Target, a bacterial KaiB domain-containing protein: MSKKPRDKTATYDRALAKADAQVYVLRLCISGMTPRSRAALVNLKKICETYLKGQYQLEVIDLYQQPGLAAKHQILATPTLLKTVPPPLRRLIGDLSDTTGSLRRLGVSVETKAT

Starting nanobody (VHH): EVQLVESGGGLVQAGDSLRLSCTASGRTSSIHSVAWFRQAPGKEREFVSVIRLSDGRTDYADSVRGRFSISADSAKNTVYLQMNSLKPEDTAVYYCAVSLIRLGSPSTDAVFFDHWGQGTQVTVSS

The predicted pose of the binder on its target:
């Protein structure tokens, strides 16, 4: 994994995408901790620890605390999950209750374990 | 996996001090924040204190502000809660919890905390 100066997010994202182990950069945007946003966070944590363990960076952005980020990231509804790494950018709106659909939309490969 | 072990609880008299320790093991590089919560008998669990490890920023519940101090020793993978001027209402089981989630400010909501210790009893007699 290439380590670059922290003030160059685009360069950092590209370096992570080239690593042997994929690292997912995920941001969950919420507007306070509503029941739907709480469910999204619970479901997202489960996805990350089940399928992406050791291979993700998760940030939660509360748009009530950081309102300018809604326009910057083109967030039209909350909760919304953003995946910026690996490319392409994906936006998943809602509570992420459909685990299989969420993994597909995020581009997460699920390896079948031989039994 | 992240595993947490609390220690330092006990029985003390009002006005005394205690220091709680929370030692983490396993994938400790994934930890972004460490918090203490407490639960008194018959009460709901409540937030006590949090420290964000990246910059040391802290927050405290109003009921303990000025009396409790949270700190971290990254070399030992340990977070401390120094509890001064203890009162009978501080009697509770104290839980250490960690968050693997990056946040813009330290979080006080338990939903952000992924792993929890078993707890250590603090009893303050009047």
């Amino acid at each position: 994994m290439s380590k670059k100066p922290r003030d160059k997010t685009a360069t950092y994202d590209r370096a992570l995408a080239k690593a042997d182990a994929q690292v997912y950069v995920l941001r969950l945007c919420i507007s306070g901790m509503t029941p739907r946003s709480r469910a999204a966070l619970v479901n997202l944590k489960k996805i990350c620890e089940t399928y992406l363990k050791g291979q993700y960076q998760l940030e939660v952005i509360d748009l009530y605390q950081q309102p300018g980020l809604a326009a910057k990231h083109q967030i039209l509804a909350t909760p919304t999950l953003l995946k910026t790494v690996p490319p392409p950018l994906r936006r998943l709106i809602g509570d992420l209750s459909d685990t299989t659909g969420s993994l597909r939309r995020l581009g997460v490969s699920v390896e079948t374990k031989a039994t | 996996e992240v595993q947490l072990v609390e220690s330092g609880g006990g029985l003390v008299q009002a006005g005394d001090s205690l220091r709680l320790s929370c030692t983490a093991s396993g994938r400790t590089s994934s930890i972004h924040s460490v918090a203490w919560f407490r639960q008194a008998p018959g009460k709901e669990r409540e937030f006590v204190s949090v420290i964000r490890l990246s910059d040391g920023r802290t927050d405290y519940a109003d009921s303990v502000r000025g009396r409790f101090s949270i700190s971290a020793d990254s070399a030992k993978n340990t977070v401390y809660l120094q509890m001064n001027s203890l009162k009978p209402e501080d009697t509770a089981v104290y839980y250490c919890a960690v968050s693997l989630i990056r946040l813009g400010s330290p979080s006080t909501d338990a939903v952000f905390f992924d792993h929890w210790g078993q707890g250590t009893q603090v009893t303050v007699s009047s």

The site spans the target's helical residues Arg38, Leu41, Lys45 and Glu49, a strand carrying Tyr56 and Leu58 to Val60, and loop residues including Met33, Gln65 and Gln66. The nanobody meets it mainly through CDR3. Numbering is sequential along each chain, with no antibody scheme. All structures and effects here come from computation, and none has been measured.

## Mutant 1: L100F + D109G

In CDR3, Leu100 grazes target Glu49, Tyr56 and Leu58, while Asp109 forms a salt bridge with target Arg38. The pair is predicted to be severely damaging, leaving no reliable binding pose. Lost charge pairing or crowding by phenylalanine could be responsible.

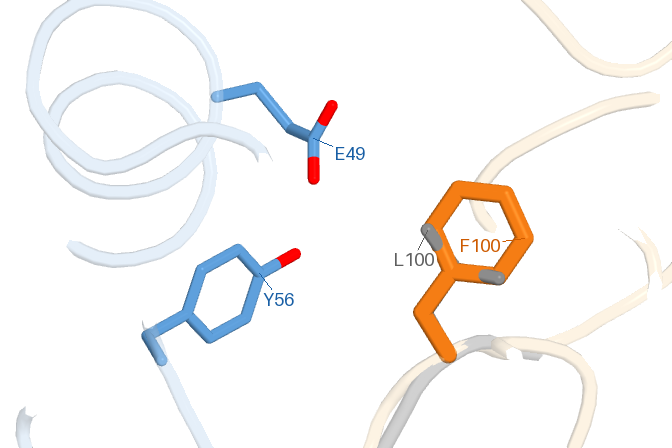
L100F overlaid on the earlier pose near target Glu49 and Tyr56, with the old side chain gray, the new one orange and target residues blue. These views use one predicted model apiece and draw its polar contacts as dashes; the text goes by what most predictions agree on, which may be fewer bonds.

## Mutant 2: L100T + D114S

Leu100 changes along with CDR3's Asp114, the salt-bridge partner of target Lys45. The modelled interaction gets weaker. Thr100 hydrogen-bonds to target Tyr56, but Ser114 only brushes Lys45, so the new bond may not repay the lost charge pair.

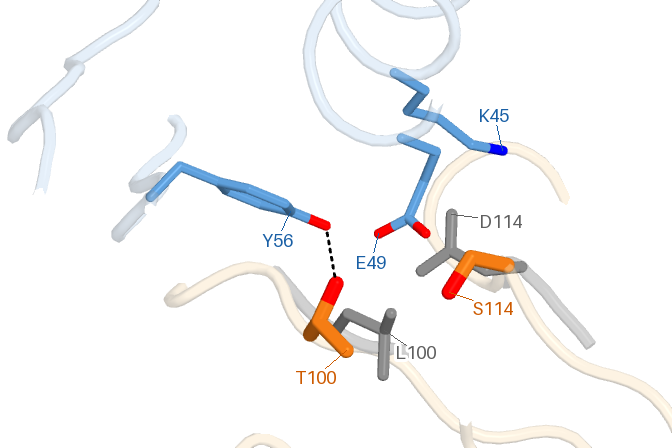
L100T + D114S with target Lys45, Glu49 and Tyr56.

## Mutant 3: R102N

CDR3's Arg102 makes backbone-to-backbone hydrogen bonds with target Leu58 and Val60 and rests against Glu59. Asparagine is predicted to weaken binding. It keeps all these contacts, so the cost may lie in removing a long, positive side chain beside acidic Glu59.

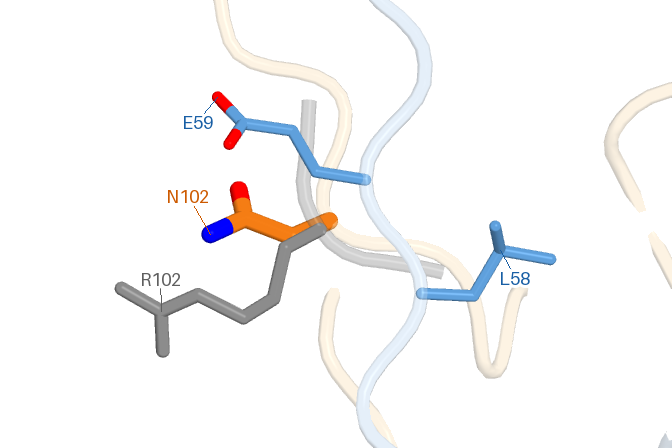
R102N near target Leu58 and Glu59, with the old binder overlaid on the new pose.

## Mutant 4: I101L + V111Q

Within CDR3, Ile101 lies against target Lys45, Leu58, Glu59 and Val60. Val111 contacts target Met33, Arg38 and Leu41, and its backbone hydrogen-bonds to Lys45. The predicted loss is large, and the complex cannot be modelled confidently. Reshaping one hydrophobic contact while making another polar probably disrupts the packing.

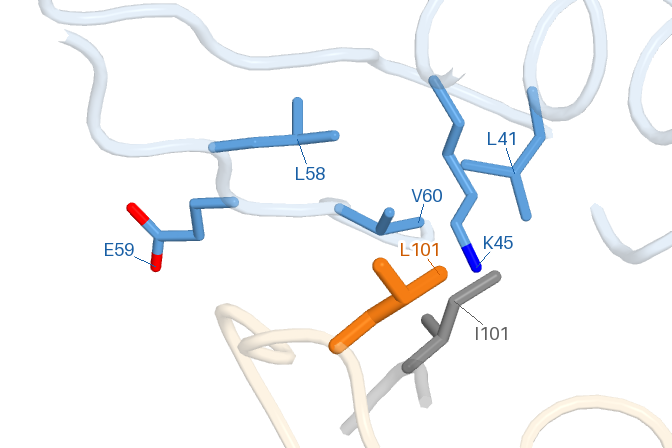
I101L among target Leu41, Lys45, Leu58, Glu59 and Val60.

## Mutant 5: L103Y + S105L

CDR3's Leu103 sits on target Val60, and Ser105 just reaches target Gln65. The pair is predicted to be tolerated, with little change, and is not kept. Tyr103 retains Val60 and adds target Asp62, while Leu105 settles against Gln65. There seems to be room here, but extra contact brings no net benefit.

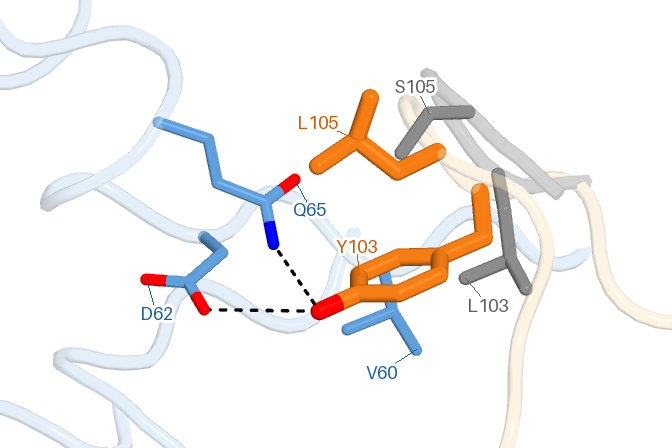
L103Y + S105L beside target Val60, Asp62 and Gln65.

## Mutant 6: T108S + V111I

CDR3's Thr108 has no lasting target contact, whereas Val111 lies on target Met33, Arg38 and Leu41. The modelled interaction gets stronger, and this becomes the working design. Ser108 stays clear of the target. Ile111 keeps Arg38, Leu41 and the backbone bond to Lys45, though not Met33. Its extra carbon may fit the helix better, but neither mutation is tested alone.

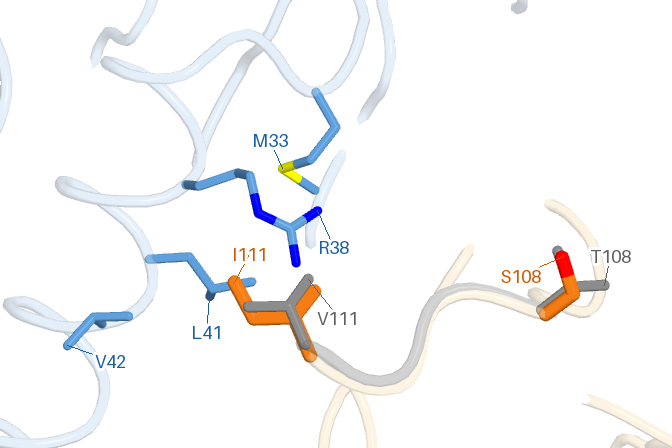
T108S + V111I with target Met33, Arg38, Leu41 and Val42.

## Mutant 7: S105G + D109G

Glycines replace Ser105, which skims target Gln65, and Asp109, which pairs with target Arg38. Binding is predicted to weaken sharply. No dependable pose emerges, perhaps because the salt bridge is gone and the loop is more flexible.

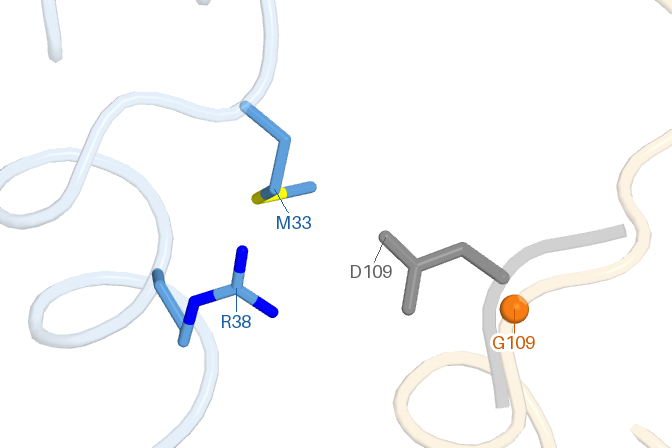
D109G near target Met33 and Arg38.

## Mutant 8: D109G

Here only Asp109, the partner of target Arg38, changes. This is predicted to be highly damaging, again without a credible pose. D109G could therefore account for mutants 1 and 7 by itself. The carboxylate likely anchors CDR3 to the helix, although glycine may also loosen the loop.

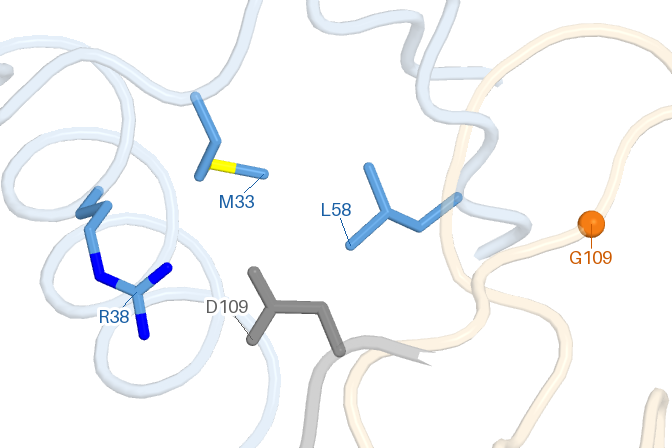
D109G overlaid on the earlier pose, with target Met33, Arg38 and Leu58.

## Mutant 9: R102Q + I111P

Arg102 runs along the target strand by Glu59, and Ile111 meets target Arg38, Leu41 and Lys45. A large predicted loss follows, with the binder's placement uncertain. Glutamine removes a charge, and proline may distort the backbone that bonds to Lys45. Either could contribute.

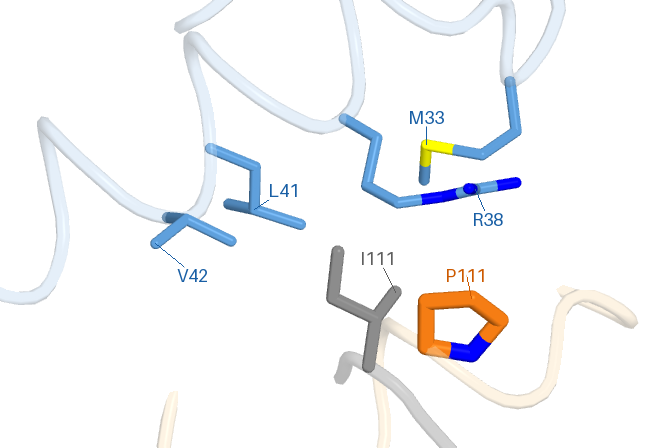
I111P with target Met33, Arg38, Leu41 and Val42.

## Mutant 10: I101L + S105Y

Ile101 spans target Lys45 and Leu58 to Val60, while Ser105 lightly touches target Gln65. The modelled interaction gets much weaker. Tyr105 lies against target Asp62 and Gln65, but Leu101 loses Glu59 and Val60. Leucine's different branching may fit poorly, consistent with mutant 4, though tyrosine could share the blame.

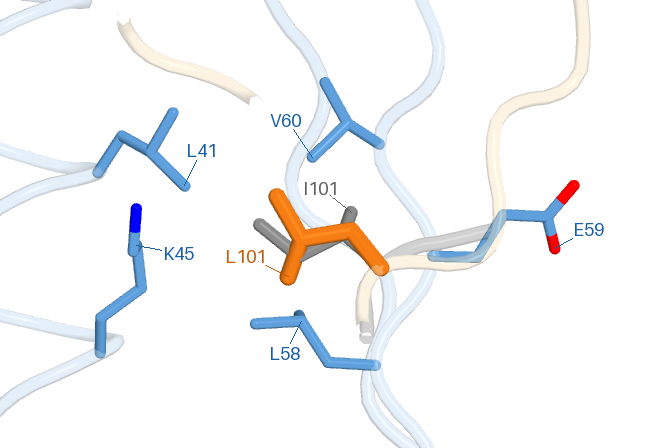
I101L with target Leu41, Lys45, Leu58, Glu59 and Val60.

## Mutant 11: G104V

CDR3's Gly104 makes only glancing contact with target Gln66. Valine is predicted to weaken binding. It contacts target Glu59, Ile61 and Gln66 and forms a backbone hydrogen bond with Val60, but the binder's Leu103 comes off Val60. The branched side chain seems to shift the loop at its neighbour's expense.

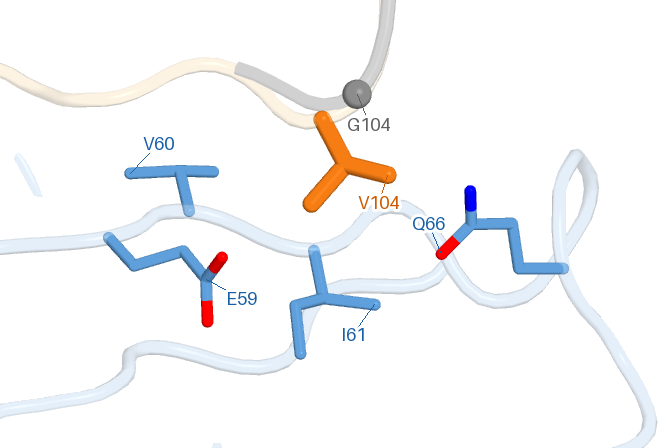
G104V beside target Glu59, Val60, Ile61 and Gln66.

## Mutant 12: R27H + F112W

Arg27 in CDR1 grazes target Gly54, and Phe112 in CDR3 nestles against target Met33, Leu41 and Val60. The pair is predicted to be very damaging and yields no trustworthy pose. Tryptophan may be too large for this hydrophobic patch, though R27H cannot be ruled out.

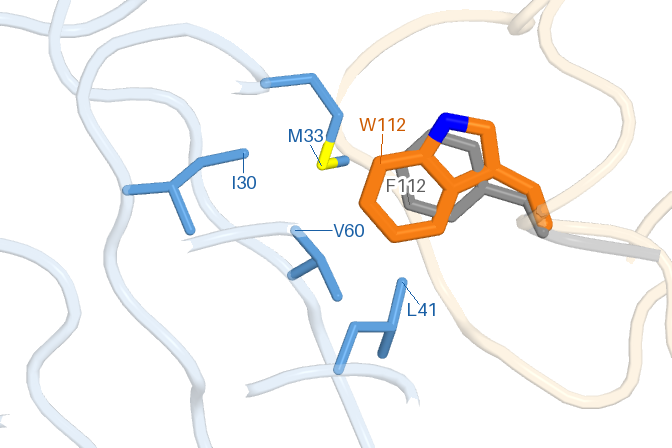
F112W overlaid on the earlier pose, with target Ile30, Met33, Leu41 and Val60.

## Mutant 13: I101V + D114S

Ile101 bridges the target's strand and Lys45, which also pairs with the binder's Asp114. The predicted loss is large. Val101 keeps only Leu58 and Val60, and Ser114 scarcely reaches Lys45. Both mutations loosen the hold on that lysine, which may compound the cost.

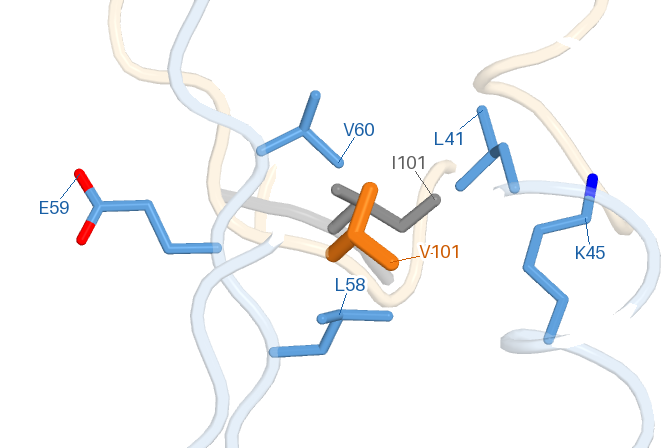
I101V among target Leu41, Lys45, Leu58, Glu59 and Val60.

## Mutant 14: S105K

Ser105 sits at the fringe of the interface, just touching target Gln65. Lysine is predicted to strengthen binding and joins the working design. It lies against Gln65, but so did leucine and tyrosine in paired mutants that brought no gain. Its flexibility or positive charge may be what suits this polar edge.

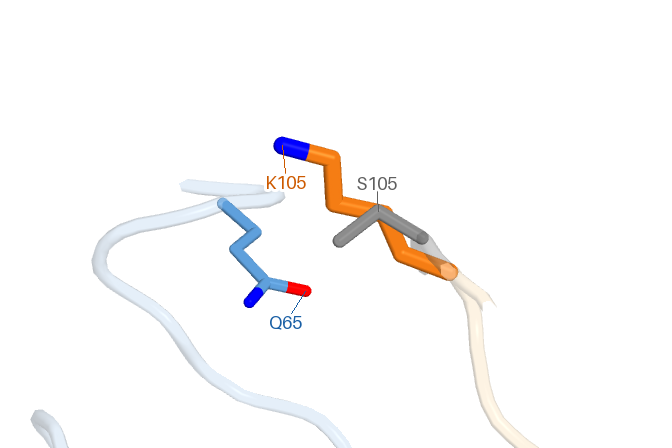
S105K next to target Gln65.

## Mutant 15: H32Q

His32 in CDR1 makes no persistent contact with the target. Predicted binding is essentially unchanged, and the mutation is not carried forward. Gln32 also stays off the target, which probably explains the indifference.

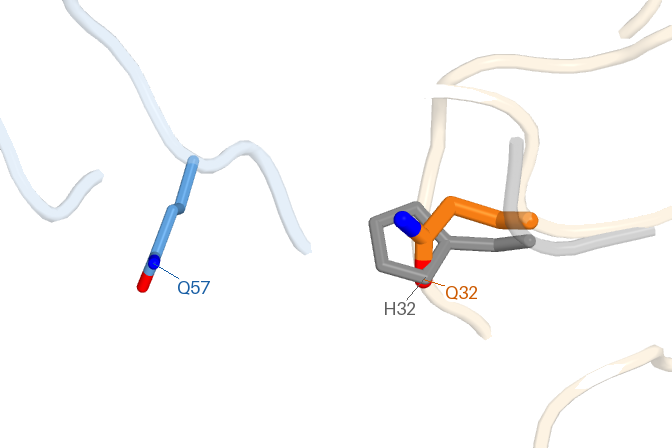
H32Q with target Gln57.

## Mutant 16: G104A

In the working design, Gly104 brushes target Val60 and Gln66. Alanine is predicted to be tolerated but brings no clear gain, so the working design stands. Ala104 grazes Gln66, while the binder's Lys105 loses its packing on Gln65. A methyl group seems easier to accommodate than valine's branch.

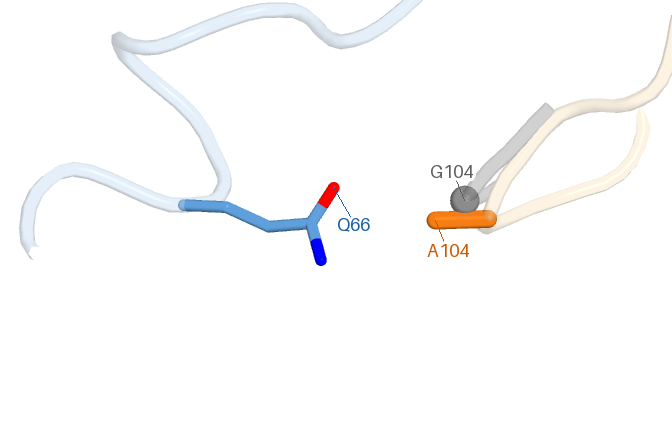
G104A near target Gln66.

## Mutant 17: R52K + G104A

Arg52 in CDR2 has no regular target contact, and Gly104 lightly touches target Val60 and Gln66. The combination is predicted to be advantageous and becomes the working design. Lys52 stays off the target and Ala104 only skims Gln66, so the contacts do not explain the gain. Since G104A alone is neutral, R52K appears to matter, by itself or together with alanine.

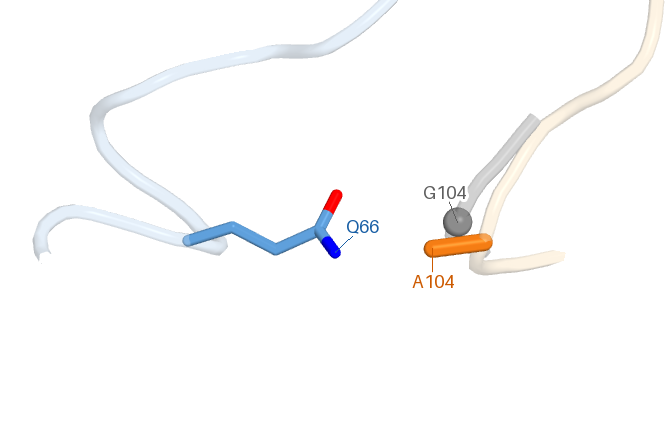
G104A beside target Gln66.

## The resulting design

Mutant 17 is the best overall, carrying R52K + G104A + S105K + T108S + V111I. Its interface is modelled with confidence, and it is predicted to bind much more strongly than the starting nanobody.

Final sequence: EVQLVESGGGLVQAGDSLRLSCTASGRTSSIHSVAWFRQAPGKEREFVSVIKLSDGRTDYADSVRGRFSISADSAKNTVYLQMNSLKPEDTAVYYCAVSLIRLAKPSSDAIFFDHWGQGTQVTVSS

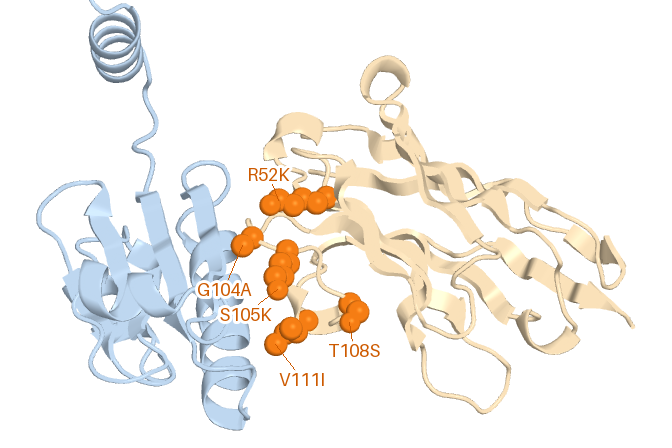
The final complex, with the target pale blue, the binder pale orange and side chains that differ from the start as orange spheres.

## What this target wants

The predictions favor a CDR3 that grips both helix and strand. The hydrophobic centre is Ile101 on target Lys45, Leu58 and Val60, Ile111 on target Arg38, Leu41 and Val42, and Phe112 on target Met33, Leu41 and Val60. Acidic side chains at binder positions 109 and 114 pair with target Arg38 and Lys45, with the clearest evidence for Asp109. Arg102 bonds to the strand through its backbone, and its side chain is preferred over asparagine beside target Glu59.

At the edge, the models favor a hydrophobic residue at binder position 103 against target Val60, a small one at 104 and lysine at 105.

They argue against glycine at 109 and valine at 104. Serine at 114, leucine or valine at 101, glutamine or proline at 111 and tryptophan at 112 also look best avoided, though each is seen only alongside another mutation. Added contacts at the edge do not reliably improve predicted binding, especially when an existing contact is lost.